Antibody Fv substitutions against an NlpC/P60 domain-containing protein

The target is an NlpC/P60 domain-containing protein from an unclassified Desulfotomaculum: MQYKTGTNVDSIADLKKGDLVFFATDAPKPDITHVGIYIGAGRFIHAANKKEGTIISKLEEPKYLSAFRGGRRFL

The starting Fv, with VH and VL each numbered sequentially: VH: QVQLVQSGAEVKKTGSSVKVSCKASGYSFTDFESHWVRQAPGQALEWMGHFYIRPGYIKYNDKFKGRVTLTVDRSMSTAYMELSSLRSEDTAMYYCKTKYNGDVYWGQGTMVTVSS VL: DIVMTQSPDSLAVSLGERATINCKSSQSLLDSEDGKNFLTWYQQKPGQPPKLLIYWASTRASGVPDRFSGSGSGTDFTLTISSLQAEDVAVYYCQNELSSVKTFGQGTKVEIK

Structure prediction before any mutation:
Amino acid sequence: MQYKTGTNVDSIADLKKGDLVFFATDAPKPDITHVGIYIGAGRFIHAANKKEGTIISKLEEPKYLSAFRGGRRFL
Amino acid sequence: QVQLVQSGAEVKKTGSSVKVSCKASGYSFTDFESHWVRQAPGQALEWMGHFYIRPGYIKYNDKFKGRVTLTVDRSMSTAYMELSSLRSEDTAMYYCKTKYNGDVYWGQGTMVTVSS
Amino acid sequence: DIVMTQSPDSLAVSLGERATINCKSSQSLLDSEDGKNFLTWYQQKPGQPPKLLIYWASTRASGVPDRFSGSGSGTDFTLTISSLQAEDVAVYYCQNELSSVKTFGQGTKVEIK
């Protein structure tokens, strides 16, 4: 990715369609383990696990709220 | 060690408001998830709402019809629950709760008594 | 909202005997993504905040004695105390943790007969 300017999105309320969303699902480890694409209305598309492939999930689920580590918007 | 310490008991008149505080210690406040639960004397536990600080996400139980407001003060590491337009049936023990590293921690509870 | 119904409302059990508490939800608590039932059990002794006993329907929380076990799936769940002790006198609550509104059951009071 060359010199593309991206901006951080710190709050779920500020997400827009197309933003990347990042999760750390292996607490207490801080590492980002999961990435999705926000598609509006509190929903995101992601590759869930080894068996299911790509699915749509809701950010309001406790596991995603606890694991949320911000978003990134590319202009 | 995680601790939640709540403000003291309150006696209020119907129609007024109450604001209960919950001071968190023992971990980063950015990771704090405030969950609020009340219990009227002799009654079941009732979930009121939650506020996840890092994502900035708030959800209320619609049963309260907008009477509940959850806020935080990051500098004081404190979460607040405000209940407005108090009624006698709002007399209850109010608890804050958090989850951290797979464990659940409760505050000691704040008794709110509402009288006419 | 998912309605949580416990039964019985109260029960009296002799020391050392088995206590069984049922919890039924109006909708399935099985999460298709995780394959886990998002059903939690709490114990509440008089004058104290609730204490976590069981999560994911059957996983014992840290420090909870082996006599406590949870079972069930979907809409029907059970908390079992295999050999009731004096310190187990409490009110027990199930809670839905699948939906955004985290409803509780009405509670079951356990007493010594």

All structures and outcomes here are computed predictions, not experimental measurements.

1. How does the starting design respond to VH Y57V with VL S100A? The mutant ranks worse, so the start remains the running best. In CDR-H2, VH Tyr57 hydrogen-bonds to target Glu60 and lies against Glu60 and Leu65, whereas the shorter valine reaches only Leu65. Losing that reach is a likely cost, though VL Ala100, at the edge of the interface in CDR-L3, may contribute.

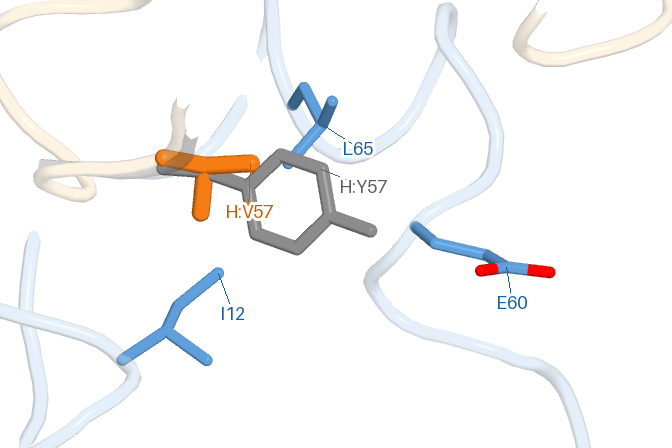
VH Y57V, with the old side chain gray, the new one orange, and target Ile12, Glu60 and Leu65 blue. Here and below, any dashes link polar atoms that lie close in one sampled model; the text counts only contacts that most of the models share.

2. What comes of combining VH G56N, VL F38Y and VL S99T? This mutant ranks better and becomes the running best. VL Tyr38 in CDR-L1 rests against target Lys63, where phenylalanine had no steady contact. VH Asn56 and VL Thr99 only graze the target, while VL Ser100 gains a hydrogen bond to the backbone of target Glu60. The added packing plausibly helps, but no substitution is tested alone.

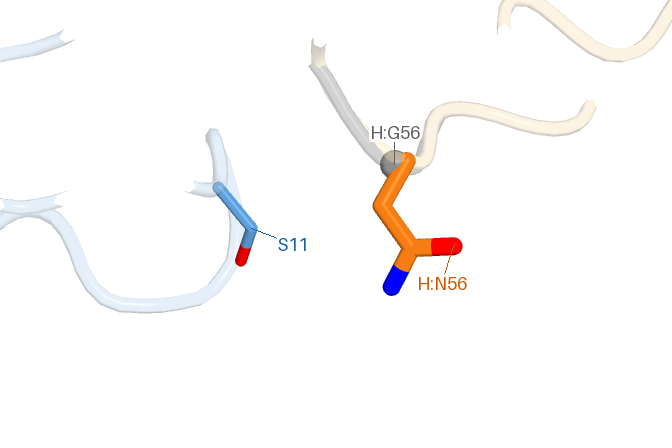
VH G56N beside target Ser11.

3. What happens with VH R54D, VH K59R and VL Y38L? The mutant ranks far worse, and no reliable pose emerges. VH Arg54 in CDR-H2 sits against target Arg69, so an acid might seem a natural replacement. Without dependable new contacts, its effect cannot be separated from the loss of VL Tyr38 or the change at VH Lys59.

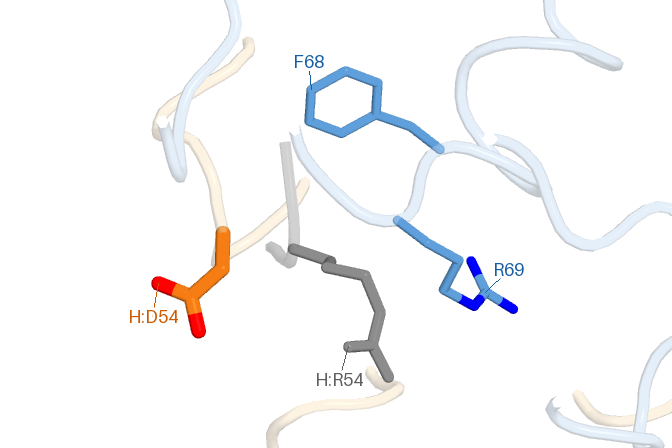
VH R54D laid onto the earlier design's pose, near target Phe68 and Arg69.

4. How does VL S32H with VL E97M fare? It ranks about the same, and neither substitution is kept. VL His32 leans on target Glu52, which serine only brushed, but VL Glu33 loses its packing on target Ile55, so gain and loss may cancel. VL Met97, like the glutamate before it, hardly reaches target Pro62.

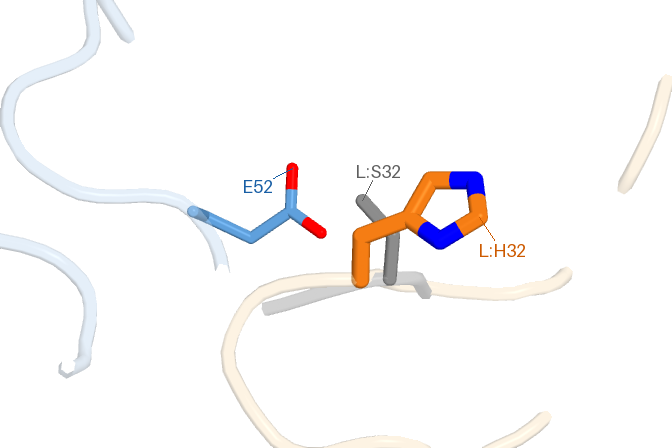
VL S32H beside target Glu52.

5. Where does a mutant with VH P55Y, VH N56S and VL S100Y rank? Far lower, with its placement on the target uncertain. In the running best, VH Pro55 nestles against target Ile12 and Phe68, and VL Ser100 bonds to the backbone of target Glu60. Tyrosine may be too bulky for either site.

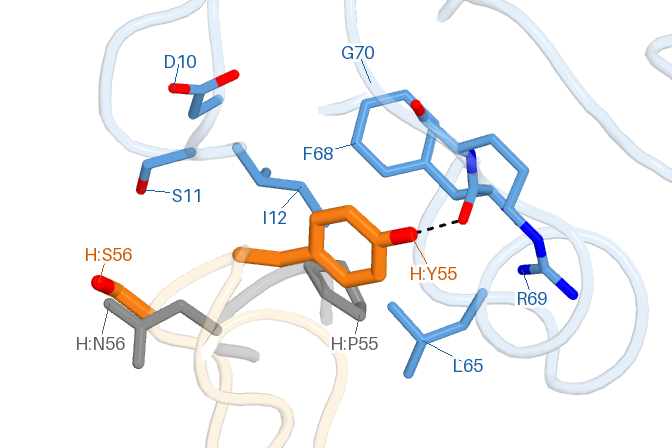
VH P55Y and N56S among target residues including Ser11, Ile12, Leu65 and Phe68.

6. What is the effect of VH Y57F with VL L98A? The pair ranks worse. VH Phe57 keeps the ring contacts with target Glu60 and Leu65 and adds Ile12, but it has no hydroxyl to bond to Glu60. VL position 98 stays marginal to the interface. This suggests that the tyrosine hydroxyl matters as well as its ring.

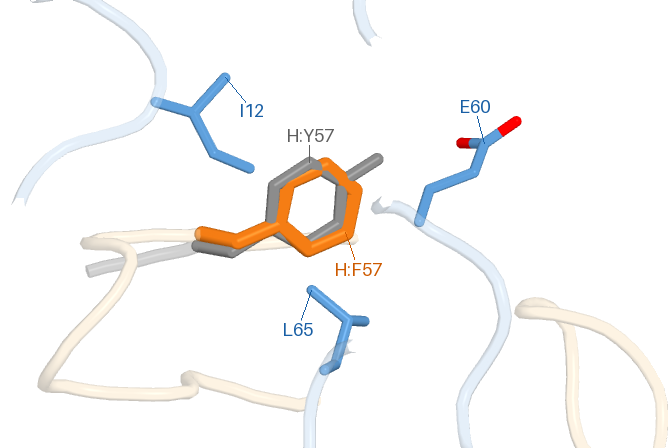
VH Y57F with target Ile12, Glu60 and Leu65.

7. What do VH S34A and VH G102N do together? The mutant ranks higher, and both substitutions join the running best. Neither position, in CDR-H1 and CDR-H3 respectively, steadily touches the target before or after, so contacts do not explain the gain. An effect on loop shape is possible.

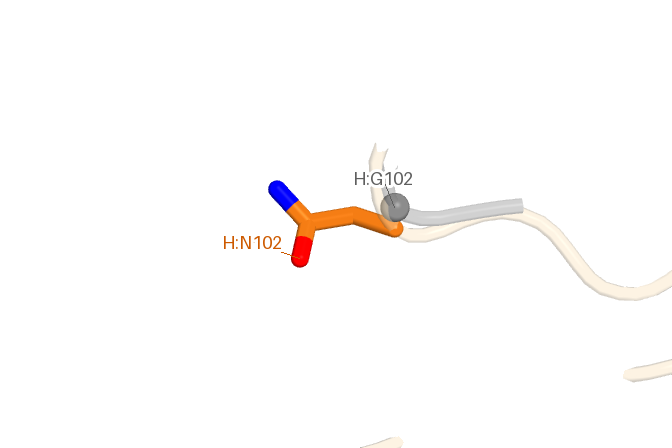
VH G102N, with no target residue close enough to draw.

8. How does the combination of VH E33H, VH R54K and VL S100P compare? It ranks far worse. Histidine gives up the hydrogen bond from VH Glu33 in CDR-H1 to target Ser66, and VL Pro100 has no donor for the backbone of target Glu60. VH Lys54 spreads across target Asp10, Phe68 and Arg69, but broader packing apparently cannot replace those polar contacts.

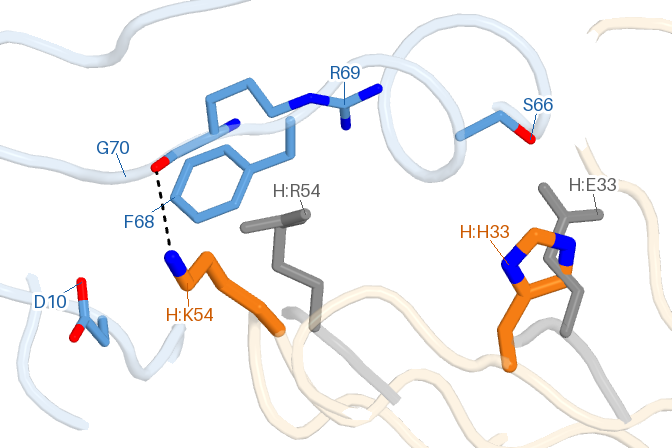
VH R54K and E33H near target Asp10, Ser66, Phe68 and Arg69.

9. What follows from VH P55K, VH Y57S and VL E33F? The design ranks far lower and cannot be placed with confidence. VL Glu33 had made a salt bridge to target Lys63 and hydrogen bonds to Tyr64 and Asn49, and a phenyl ring offers neither charge nor polar groups. CDR-H2 also loses the side chains that covered target Ile12, Leu65 and Phe68, so either region could be responsible.

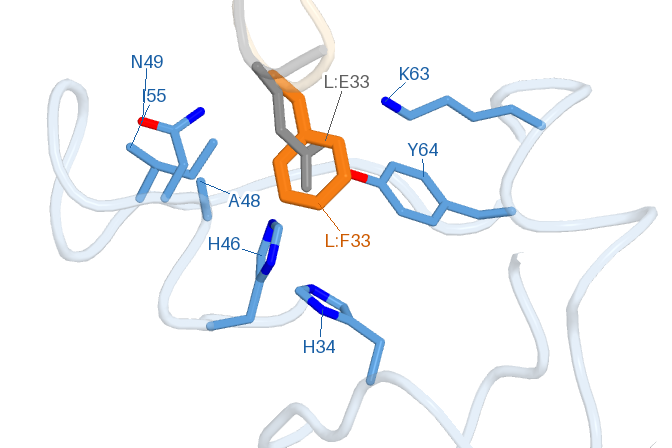
VL E33F laid onto the earlier design's pose, near target Ala48, Asn49, Lys63 and Tyr64.

10. Where does VH R54S with VL K102R land? It ranks below the running best. VH Ser54 removes the close pairing of positive charges with target Arg69 and bonds to the backbone of target Phe68, while VL Arg102 touches target Pro62 as lysine did. The lost packing on Arg69 may outweigh the relief from repulsion, or the VL arginine may carry its own cost.

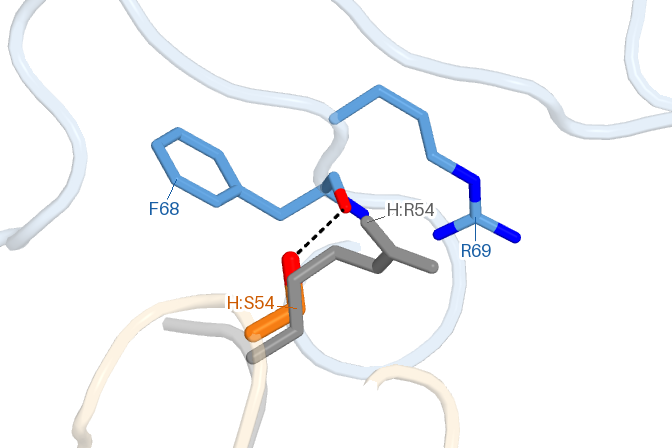
VH R54S beside target Phe68 and Arg69.

11. What about VH R54Y, VL L98I and VL S100R? This mutant ranks far worse, with no trustworthy pose to inspect. It replaces both the VH arginine that lay against target Arg69 and the VL serine that bonded to target Glu60. Crowding by the long VL Arg100 is one possible cause.

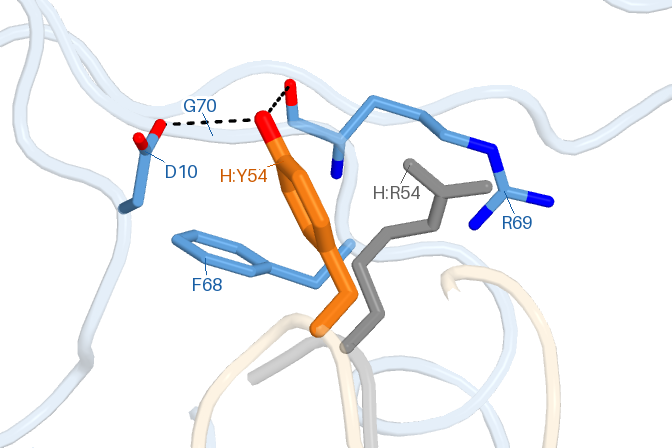
VH R54Y near target Asp10, Phe68, Arg69 and Gly70.

12. How do VH N101V and VL D31W affect the design? It ranks lower. VH Val101 in CDR-H3 retains asparagine's contact with target Pro28. VL Trp31 lies against target Lys63 and Tyr64 but forfeits aspartate's salt bridge to Lys63, and VL Glu33 and Tyr38 lose their own bridge and packing there. The lysine seems to prefer acidic neighbours to a large ring.

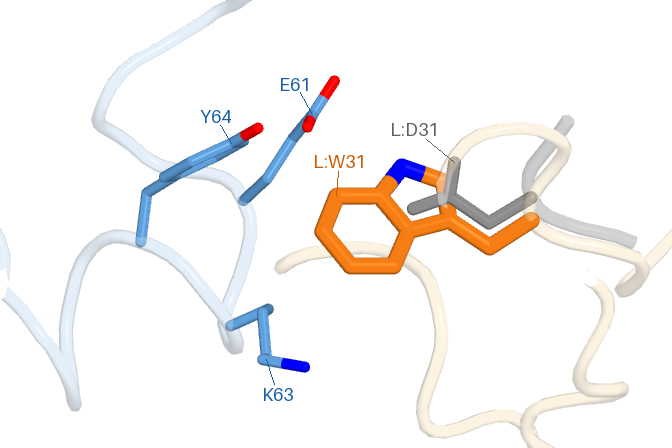
VL D31W with target Glu61, Lys63 and Tyr64.

13. What results from VH Y52W, VL E33K and VL L98V? The mutant ranks worse. VL Lys33 forms a salt bridge with target Glu61 in place of glutamate's bridge to Lys63. VH Trp52 adds target Pro62 to tyrosine's contacts with Leu65 and Ser66, and VL Val98 remains peripheral. Meanwhile VH Glu33 loses target Ser66 and VH Asn101 loses target Pro28, so the new contacts appear to be a poor trade.

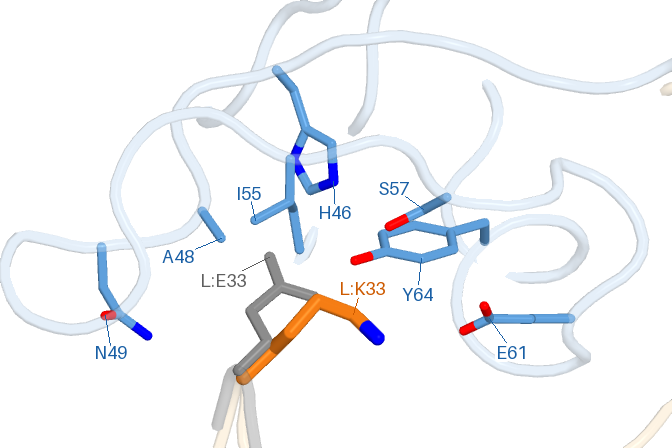
VL E33K among target residues including Ala48, Asn49, Ile55, Glu61 and Tyr64.

14. How does VH R54N with VL S100Y rank? Far below the running best. VH Asn54 touches target Phe68 instead of Arg69, and VL Tyr100 loses serine's bond to target Glu60 and merely skims Pro62. Both positions probably prefer their original residues, although their shares of the loss are unknown.

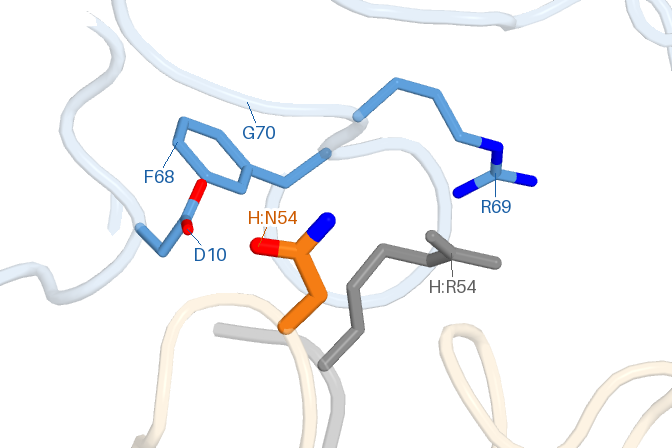
VH R54N near target Asp10, Phe68, Arg69 and Gly70.

15. What happens when VH Y52F, VH Y57K and VL E97P come together? The result ranks far worse, and its pose is unresolved. Both VH tyrosines had rested on target Leu65. Lysine could in principle pair with target Glu60, but it lacks the ring, and proline may distort CDR-L3. Both explanations are conjecture.

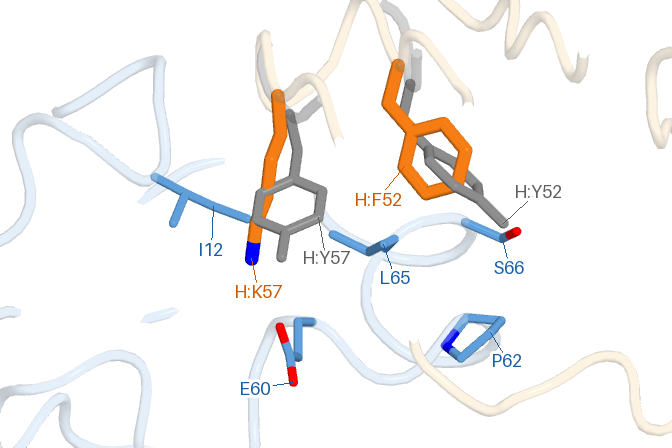
VH Y57K and Y52F laid onto the earlier design's pose, near target Glu60, Leu65 and Ser66.

16. Where does VL S32A with VL K102P land? It ranks better and becomes the running best. VL Ala32 settles against target Glu52, which serine scarcely reached, while VL Pro102 gives up lysine's contact with target Pro62. VL Glu33 exchanges its hydrogen bond to target Tyr64 for one to His34, and VL Ser100 now packs against target Glu60, still bonding to it but no longer through the target backbone. The VL loops may fit better, through either substitution or both.

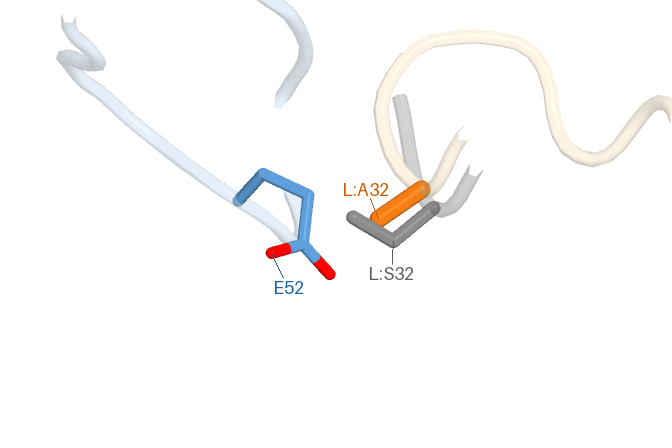
VL S32A beside target Glu52.

17. What do VH P55L, VH Y57A and VL D31E yield? A mutant that ranks far lower. VH Leu55 preserves proline's contacts and adds target Leu65, but VH Ala57 loses target Glu60 and only grazes Ile12 and Leu65. VL Glu31 keeps its charge yet loses the bridge to target Lys63 and lies near the like-charged Glu61. These losses are the likelier causes, and they suggest that the length of an acid matters too.

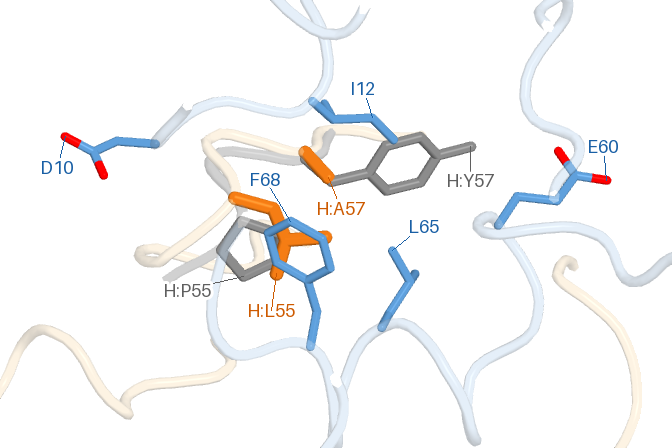
VH P55L and Y57A with target Ile12, Glu60, Leu65 and Phe68.

The overall best is mutant 16, which ranks far better than the start and has a confidently predicted interface. It carries VH S34A, G56N and G102N, and VL S32A, F38Y, S99T and K102P.

Its sequence is: VH: QVQLVQSGAEVKKTGSSVKVSCKASGYSFTDFEAHWVRQAPGQALEWMGHFYIRPNYIKYNDKFKGRVTLTVDRSMSTAYMELSSLRSEDTAMYYCKTKYNNDVYWGQGTMVTVSS VL: DIVMTQSPDSLAVSLGERATINCKSSQSLLDAEDGKNYLTWYQQKPGQPPKLLIYWASTRASGVPDRFSGSGSGTDFTLTISSLQAEDVAVYYCQNELTSVPTFGQGTKVEIK

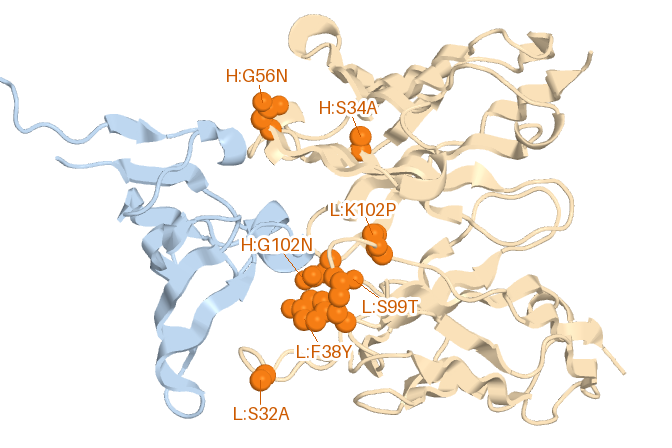
The final complex, with the target pale blue, the binder pale orange, and side chains that differ from the start as orange spheres.

The predictions favor an acidic CDR-L1 around target Lys63, with salt bridges from VL Asp31, Glu33 and Asp34 and the ring of VL Tyr38 alongside. They also favor polar partners for target Glu60: the hydroxyls of VH Tyr57 and the small VL Ser100, and a salt bridge from VH Lys59. The hydrophobic patch of target Ile12, Leu65 and Phe68 is covered by the rings of VH Tyr52, Pro55 and Tyr57, while VH Glu33 supplies a hydrogen bond to target Ser66.

Because substitutions always come in groups, lessons about single positions are inferences. Still, every mutant that replaces VH Arg54, Pro55 or Tyr57, or VL Asp31, Glu33 or Ser100, ranks lower, even though VH Arg54 faces a like charge. The predictions disfavor trading the established hydrogen bonds and salt bridges for bulk, and favor keeping this core while adjusting the residues around it.